# Substitutions in a minibinder against single-stranded DNA-binding protein

The target is single-stranded DNA-binding protein.

Target sequence: MEIYVDSLDFDTFTIIDKNGNRENINISDELMIDENNINEEFMKQSGKYAYWASLLEIVRRYYEAEQRKLETIGSQLNLTVRQSYKQKGEKPTKDMIEADVFINQNYQNQLNIVEDWSYKTKQLNYIVKAFEQRVNALTHLGAEQRKTNKNGGITNSLQY

Starting minibinder: GLSSKERKRLLAKIIAFLGFVLAGGTTPEVVAKLLALMKLYYNNAASSGQKAVIKSLKETFPEYLAYKAANGDDDDDDDDDEFLRRRRRQ

Backbone model:
Amino acid sequence: MEIYVDSLDFDTFTIIDKNGNRENINISDELMIDENNINEEFMKQSGKYAYWASLLEIVRRYYEAEQRKLETIGSQLNLTVRQSYKQKGEKPTKDMIEADVFINQNYQNQLNIVEDWSYKTKQLNYIVKAFEQRVNALTHLGAEQRKTNKNGGITNSLQY
Amino acid sequence: GLSSKERKRLLAKIIAFLGFVLAGGTTPEVVAKLLALMKLYYNNAASSGQKAVIKSLKETFPEYLAYKAANGDDDDDDDDDEFLRRRRRQ
Repeated sequence: MEIYVDSLDFDTFTIIDKNGNRENINISDELMIDENNINEEFMKQSGKYAYWASLLEIVRRYYEAEQRKLETIGSQLNLTVRQSYKQKGEKPTKDMIEADVFINQNYQNQLNIVEDWSYKTKQLNYIVKAFEQRVNALTHLGAEQRKTNKNGGITNSLQY
Repeated sequence: GLSSKERKRLLAKIIAFLGFVLAGGTTPEVVAKLLALMKLYYNNAASSGQKAVIKSLKETFPEYLAYKAANGDDDDDDDDDEFLRRRRRQ
């Protein structure tokens, strides 16, 4: 699964699955509330939240998997670097070994992958937090609409 | 004034910015921009419900909560202006 953010203000979020199917999602449209349809917006909120929260967990699992790969590559390189020094008859410090691991191209390539997934995880966490706050907005708009309907309902009851 | 569509878009942007702040993206500049967007929405609200939304969203805002706790005040427009002036002086 690949996840793309194609703007700096996160207006568009692109999901490309392993089959190449593309879904483009406008974040502002996802968060928008139609005050004229508050009950419908409440009904949609749980589904929208579940979608984004589930996507965050999927991306978090990929991030954690890539972190484990980085640790494995680092450990393999540590052994290789130690053997290289042994063959030269040298006694390296721990800091020298760690530096040789860090500058290795395979380590750097995997580190870039981990950092990319870290960025995606952070972006999705931001979106999930926004949906948590969207509930607060819906709650207050719904409460105000019930006050308006209660006053109008009192009027309508007098007309019954 | 703002159209109904412009207000809806503005609220969506406020919610998105607040999500960013709550996920740990707090700087004085981001906070000031968020509060400016909130003030714009509040001043162009078409209902008391829209104004109540802004008051509620401000209360999830860590720096604003710290200011309220120190001062024990209610939420009104004067509090927003005083909060922003305090940040600039710091």

All structures and binding effects here come from computation, not experiment.

## L11F/L22M

L11F/L22M leaves predicted binding about the same, so the starting design remains the current lead. Both substitutions lie in the binder's first helix. Leu11 only grazes target Ile33, whereas the larger Phe11 reaches target Ala137 and Leu141; Met22 rests on target Gln133 as leucine does. This helix gains other contacts, but binder Ser48 and Ser56 lose their hydrogen bonds to target Glu144 and His140, so gains and losses may cancel.

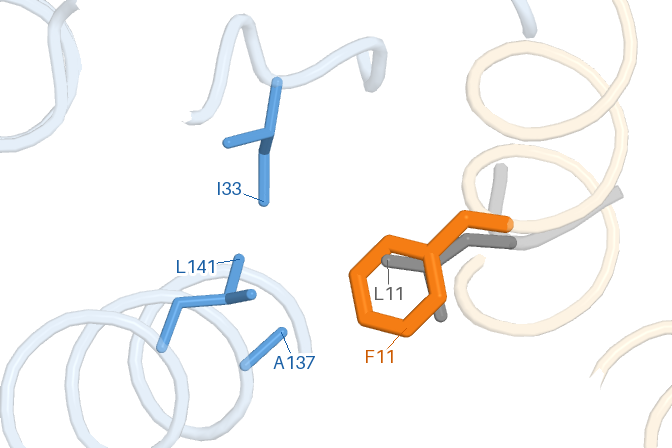
L11F beside target Ile33, Ala137 and Leu141, with the old side chain gray, the new one orange and target residues blue. The close-ups each come from a single predicted structure, whose polar contacts are dashed; the text goes by what most predictions agree on, which may be fewer bonds.

## L18R/A23W

Predicted binding is far weaker with L18R/A23W, and the mutant is dropped. In the current lead, binder Leu18 lies against target Gln133 and binder Ala23 against target Tyr126. The mutant cannot be placed reliably on the target. A long, charged arginine or a bulky tryptophan may not fit along this stretch of the first helix, but their effects cannot be separated.

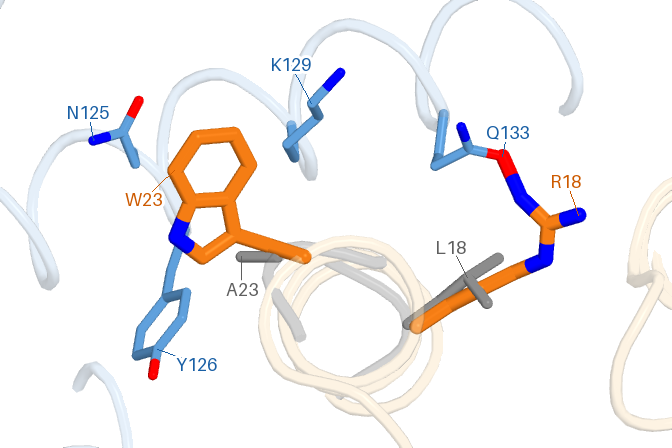
A23W and L18R with target Asn125, Tyr126, Lys129 and Gln133.

## K8H/S56H

K8H/S56H is predicted to impair binding and is not kept. Binder Lys8 forms a salt bridge with target Asp34. Histidine, mostly uncharged at neutral pH, touches target Met32, Asp34 and Glu35 without forming that bridge. In the binder's third helix, His56 preserves serine's hydrogen bond to target His140, making the lost charge pair, with no polar bond in its place, the likelier cause.

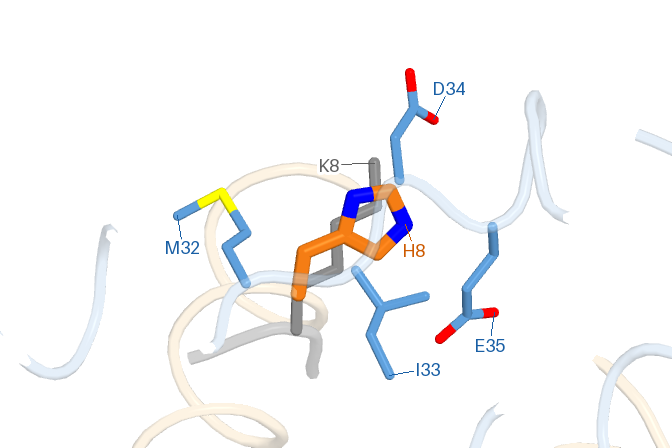
K8H next to target Met32, Ile33, Asp34 and Glu35.

## A16L/L37M

Predicted affinity increases with A16L/L37M, which becomes the current lead. In the binder's first helix, Ala16 scarcely reaches target Leu31 and Ala130, while Leu16 settles against the hydrophobic target residues Phe10, Ile27 and Leu31. Binder Lys13 also gains a salt bridge to target Asp11. Position 37, in the second helix, makes no lasting target contact either way. Covering the nonpolar patch plausibly helps in this design, although leucine is not tested alone.

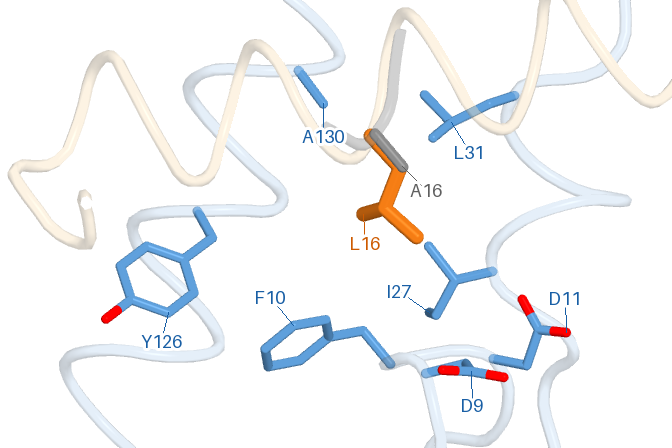
A16L among target residues including Phe10, Ile27, Leu31 and Ala130.

## G19L/V53I

The G19L/V53I mutant is predicted to bind much worse and is discarded. Binder Gly19 sits at the edge of contact with target Tyr126, Lys129 and Ala130, and binder Val53 meets target Ala137 and Leu141. No trustworthy bound structure emerges for the mutant. Both substitutions add bulk, and one possibility is that leucine blocks a close approach between helices that glycine allows.

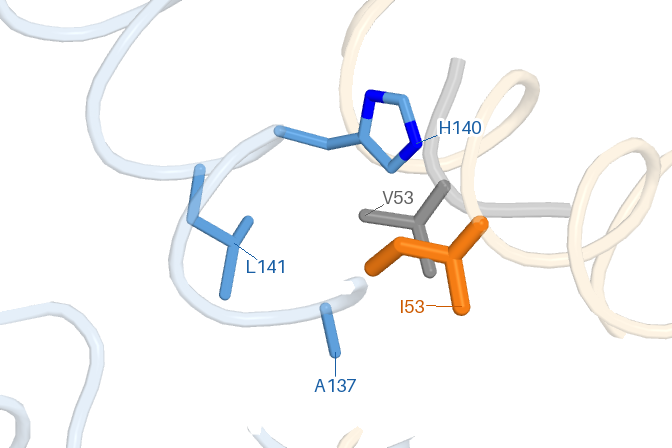
V53I with target Ala137, His140 and Leu141.

## R9E/L16V

R9E/L16V is expected to hurt binding, so the current lead stands. Binder Val16 retains target Leu31 but loses Phe10 and Ile27, and binder Glu9 only brushes target Met32, where arginine lies snugly. The hydrogen bond from binder Thr60 to target Gln133 also disappears. Valine is shorter than leucine and branches next to the backbone, which suits a helix poorly; that may contribute, as may the charge reversal.

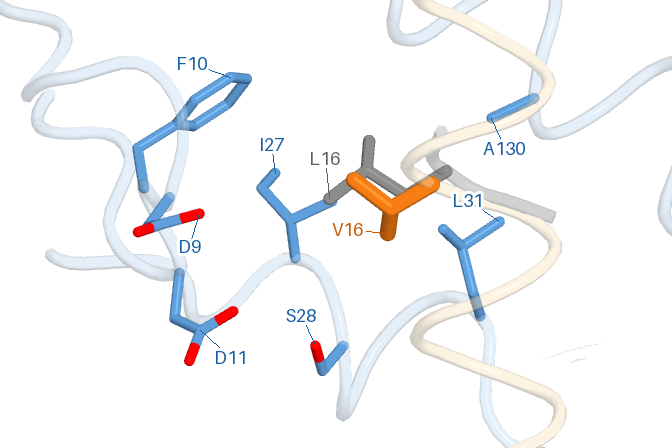
L16V near target Phe10, Ile27, Ser28 and Leu31.

## K8R/S47T/S48D/V53A

Predicted affinity hardly moves with K8R/S47T/S48D/V53A, and none of these is carried forward. Binder Arg8 keeps the salt bridge to target Asp34 and adds one to Glu35. Binder Asp48, however, trades serine's hydrogen bond for a negative charge beside target Glu144, so repulsion may offset attraction. Binder Ala53 still meets target Ala137 and Leu141, and loop position 47 stays out of steady contact.

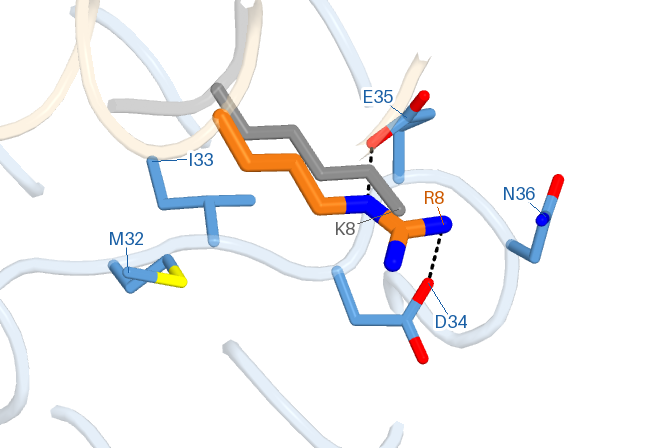
K8R alongside target Met32, Asp34, Glu35 and Asn36.

## F20V/E59K

F20V/E59K is predicted to improve binding and takes over as the current lead. Binder Val20, in the first helix, touches target Phe10 and Tyr126 just as phenylalanine does. Neither glutamate nor lysine at position 59, in the third helix, engages the target consistently. The contacts do not explain the gain; an easier fit between the aromatic rings or a change in overall charge could be involved.

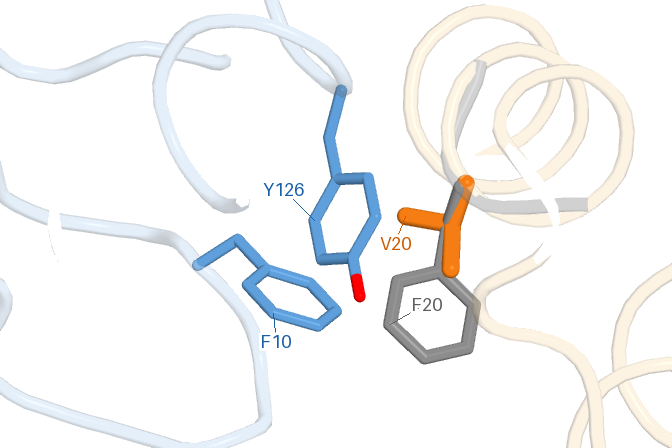
F20V with target Phe10 and Tyr126.

## I15V/L16R/A23S/Q50M

With I15V/L16R/A23S/Q50M, predicted affinity decreases sharply, and the current lead is retained. The mutant has no dependable placement, leaving only the old contacts as clues. Binder Ile15 and Leu16 cover a largely nonpolar surface around target Leu31, binder Ala23 meets target Asn125 and Tyr126, and binder Gln50 hydrogen-bonds to target Glu35. Burying arginine's charge at position 16 would probably be costly, though any of these substitutions could contribute.

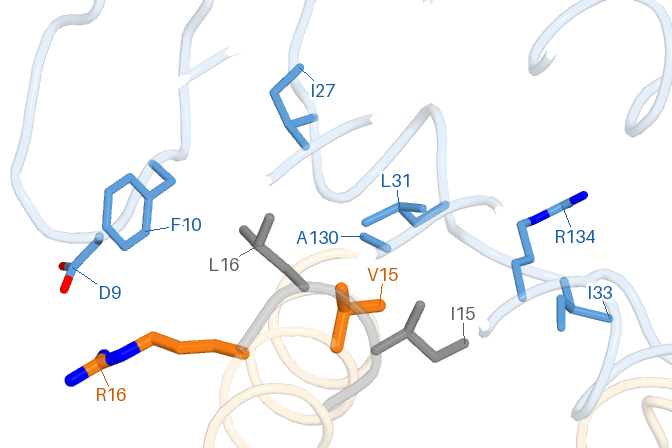
I15V and L16R laid onto the earlier design's pose, near target Phe10, Ile27, Leu31 and Arg134.

## K33Q/L57K

K33Q/L57K makes predicted binding much weaker and is set aside. In the binder's second helix, neutral Gln33 loses lysine's salt bridge to target Asp9. In the third, Lys57 gives up leucine's faint contact with target Gln133 and Asn136. The whole binder shifts: its Phe61 moves onto target Ala137, His140 and Leu141, while its Leu18 and Val53 lose their packing. The bridge may help hold the binder's orientation, but its role is not isolated.

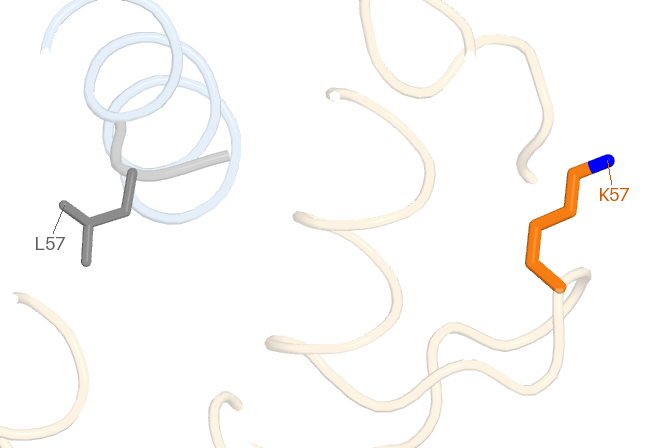
L57K, with the old binder laid onto the new pose and no target residue near enough to draw.

## V20F/D77E

The V20F/D77E mutant is predicted to bind worse, so the current lead keeps valine. Binder Phe20 contacts the same target residues, Phe10 and Tyr126, and position 77, in the fifth helix, has no stable target contact before or after. Again the contacts offer no explanation. Still, valine comes out ahead of phenylalanine with different accompanying substitutions, which suggests that position 20 itself matters.

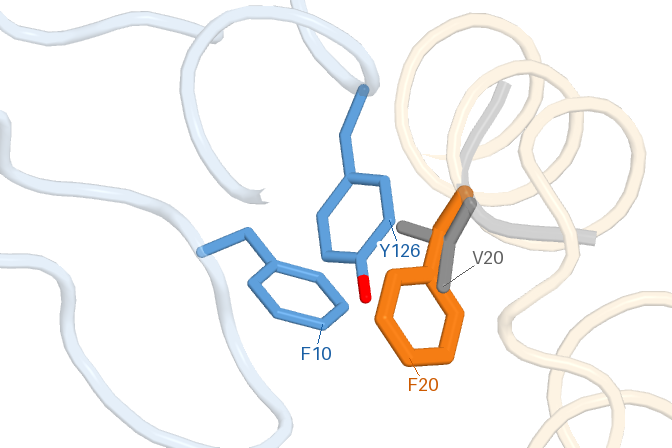
V20F beside target Phe10 and Tyr126.

## R9V/I15R/L16P/L18F

R9V/I15R/L16P/L18F is expected to hurt binding severely and goes no further. All the replaced residues belong to the binder's first helix, where they contact target residues including Met32, Leu31, Phe10 and Gln133. The mutant's bound arrangement is too uncertain to interpret. Proline tends to break helices, and binder Arg15 would bring a positive charge close to target Arg134; either could disrupt this face.

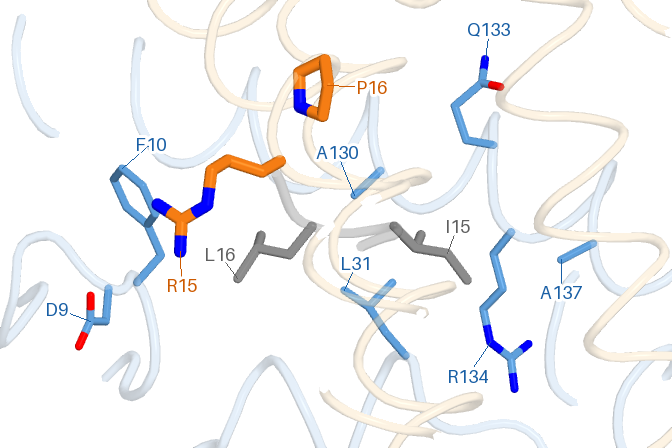
I15R and L16P overlaid on the earlier design's pose, with target Phe10, Leu31, Ala130 and Arg134.

## Q50E/T60L

Predicted affinity decreases with Q50E/T60L, and this third-helix pair is not adopted. Binder Gln50 hydrogen-bonds to target Glu35, whereas the similarly shaped Glu50 confronts it with a like charge. Binder Leu60 makes less contact with target Gln133 than threonine does, and the bridge from binder Lys33 to target Asp9 is lost. Repulsion is a reasonable explanation, though perhaps only a partial one.

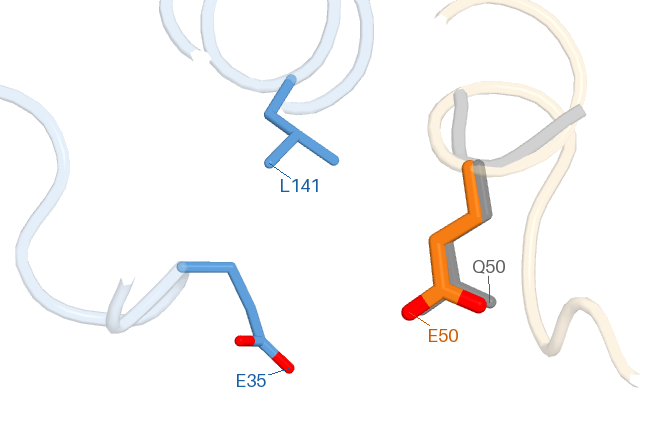
Q50E with target Glu35 and Leu141.

## K8S/A12G/I15L/L57A

Predicted binding is stronger with K8S/A12G/I15L/L57A, making it the current lead. Binder Ser8 exchanges the salt bridge to target Asp34 for hydrogen bonds to the backbone of target Ile33 and Glu35. Nearby, binder Ser4 gains hydrogen bonds to target Glu35 and Asn36. Binder Leu15 keeps target Leu31 and Arg134 while swapping Ala130 for Gln133.

Some packing is lost: binder Gly12 only skims target Ser28 and Leu31, and binder Ala57 has no persistent contact. Smaller residues at positions 8 and 12 may let the first helix settle against the target loop, but the gain belongs to the whole set.

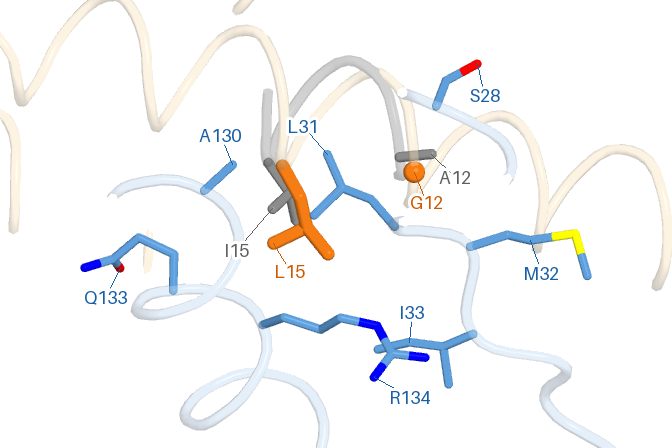
I15L and A12G amid target Ser28, Leu31, Met32, Gln133 and Arg134.

## R9E/L16A

R9E/L16A has little effect on predicted binding, and the current lead is unchanged. Binder position 9 is only marginally in touch with target Met32 either way. Binder Ala16 gives up leucine's close packing against target Phe10, Ile27 and Leu31, so the contacts do not account for the outcome. Perhaps the new hydrogen bonds to the loop make this design less dependent on position 16.

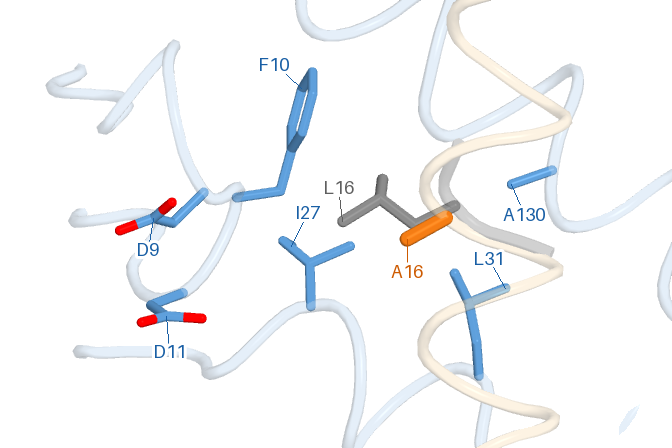
L16A near target Phe10, Ile27, Leu31 and Ala130.

## L16W/S48H

The L16W/S48H mutant is predicted to bind about as well as the current lead, which stays. Binder Trp16 hydrogen-bonds to the backbone of target Asp9 and Phe10 and spreads onto target Asp11, Phe13, Tyr126 and Ile127, though it leaves Leu31. Binder His48 loses serine's hydrogen bond to target Glu144. The effects may cancel, or the extra contact may simply add little.

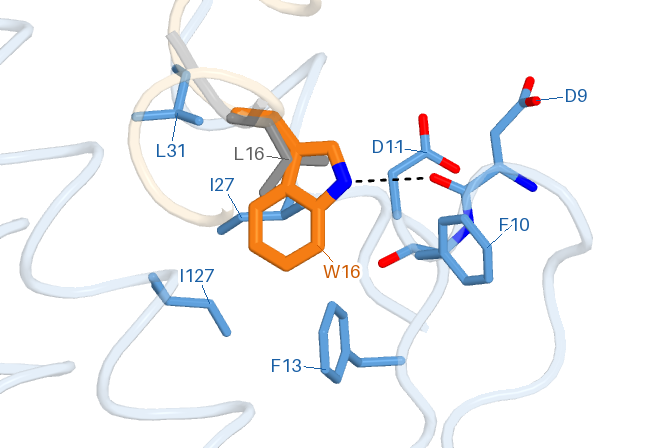
L16W with target Asp9, Phe10, Phe13, Ile27 and Ile127.

## L16Y/S48A

Predicted affinity is essentially unchanged by L16Y/S48A, and neither substitution is kept. Binder Tyr16 retains leucine's partners, adds target Asp11 and Phe13, and hydrogen-bonds to the backbone of target Phe10. Binder Ala48 lacks the hydroxyl that bonds to target Glu144. The patch appears to have room for an aromatic ring, but any benefit is again entangled with a loss at position 48.

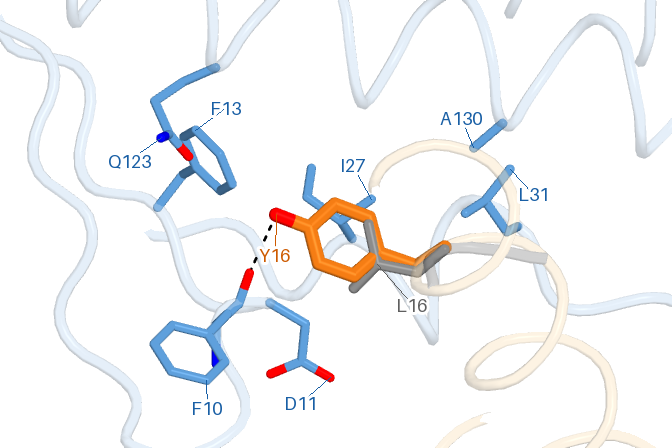
L16Y among target Phe10, Asp11, Phe13, Ile27 and Leu31.

## The final design and what the predictions favor

The best design overall carries K8S/A12G/I15L/A16L/F20V/L37M/L57A/E59K. It is predicted to bind far better than the starting design, and its interface is modelled with confidence.

Final sequence: GLSSKERSRLLGKILLFLGVVLAGGTTPEVVAKLLAMMKLYYNNAASSGQKAVIKSAKKTFPEYLAYKAANGDDDDDDDDDEFLRRRRRQ

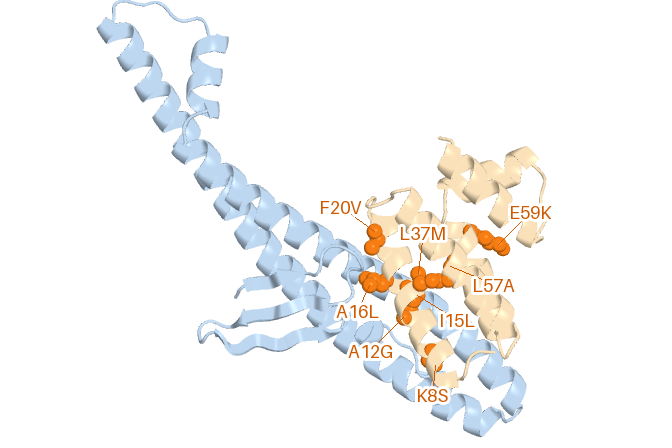
The final complex, with the target pale blue, the binder pale orange and side chains that differ from the start as orange spheres.

The predictions favor a first helix with a nonpolar face. Binder Leu15 and Leu16 cover the surface around target Leu31, binder Leu18 and Leu22 lie against target Gln133, and binder Val20 and Ala23 meet target Tyr126. Valine seems preferable to phenylalanine at position 20. Leucine is a sound choice at 16, although mutants of the final design carrying alanine, tryptophan or tyrosine there fare similarly.

Around that face, the predictions favor hydrogen-bond donors and positive charges opposite the target's acidic residues. Binder Ser4, Arg7, Ser8 and Gln50 engage the loop around target Glu35, and binder Lys13 and Lys33 pair with target Asp11 and Asp9, respectively. On the binder's third helix, Ser48 and Ser56 bond to target Glu144 and His140, while compact Val53 covers target Ala137 and Leu141.

The cautions are inferences, since every mutant combines substitutions. The predictions argue against acidic side chains facing target Glu35 or Glu144, against losing the bridge to target Asp9, and against arginine or proline within the binder's nonpolar face. They also favor keeping binder positions 19 and 23 small.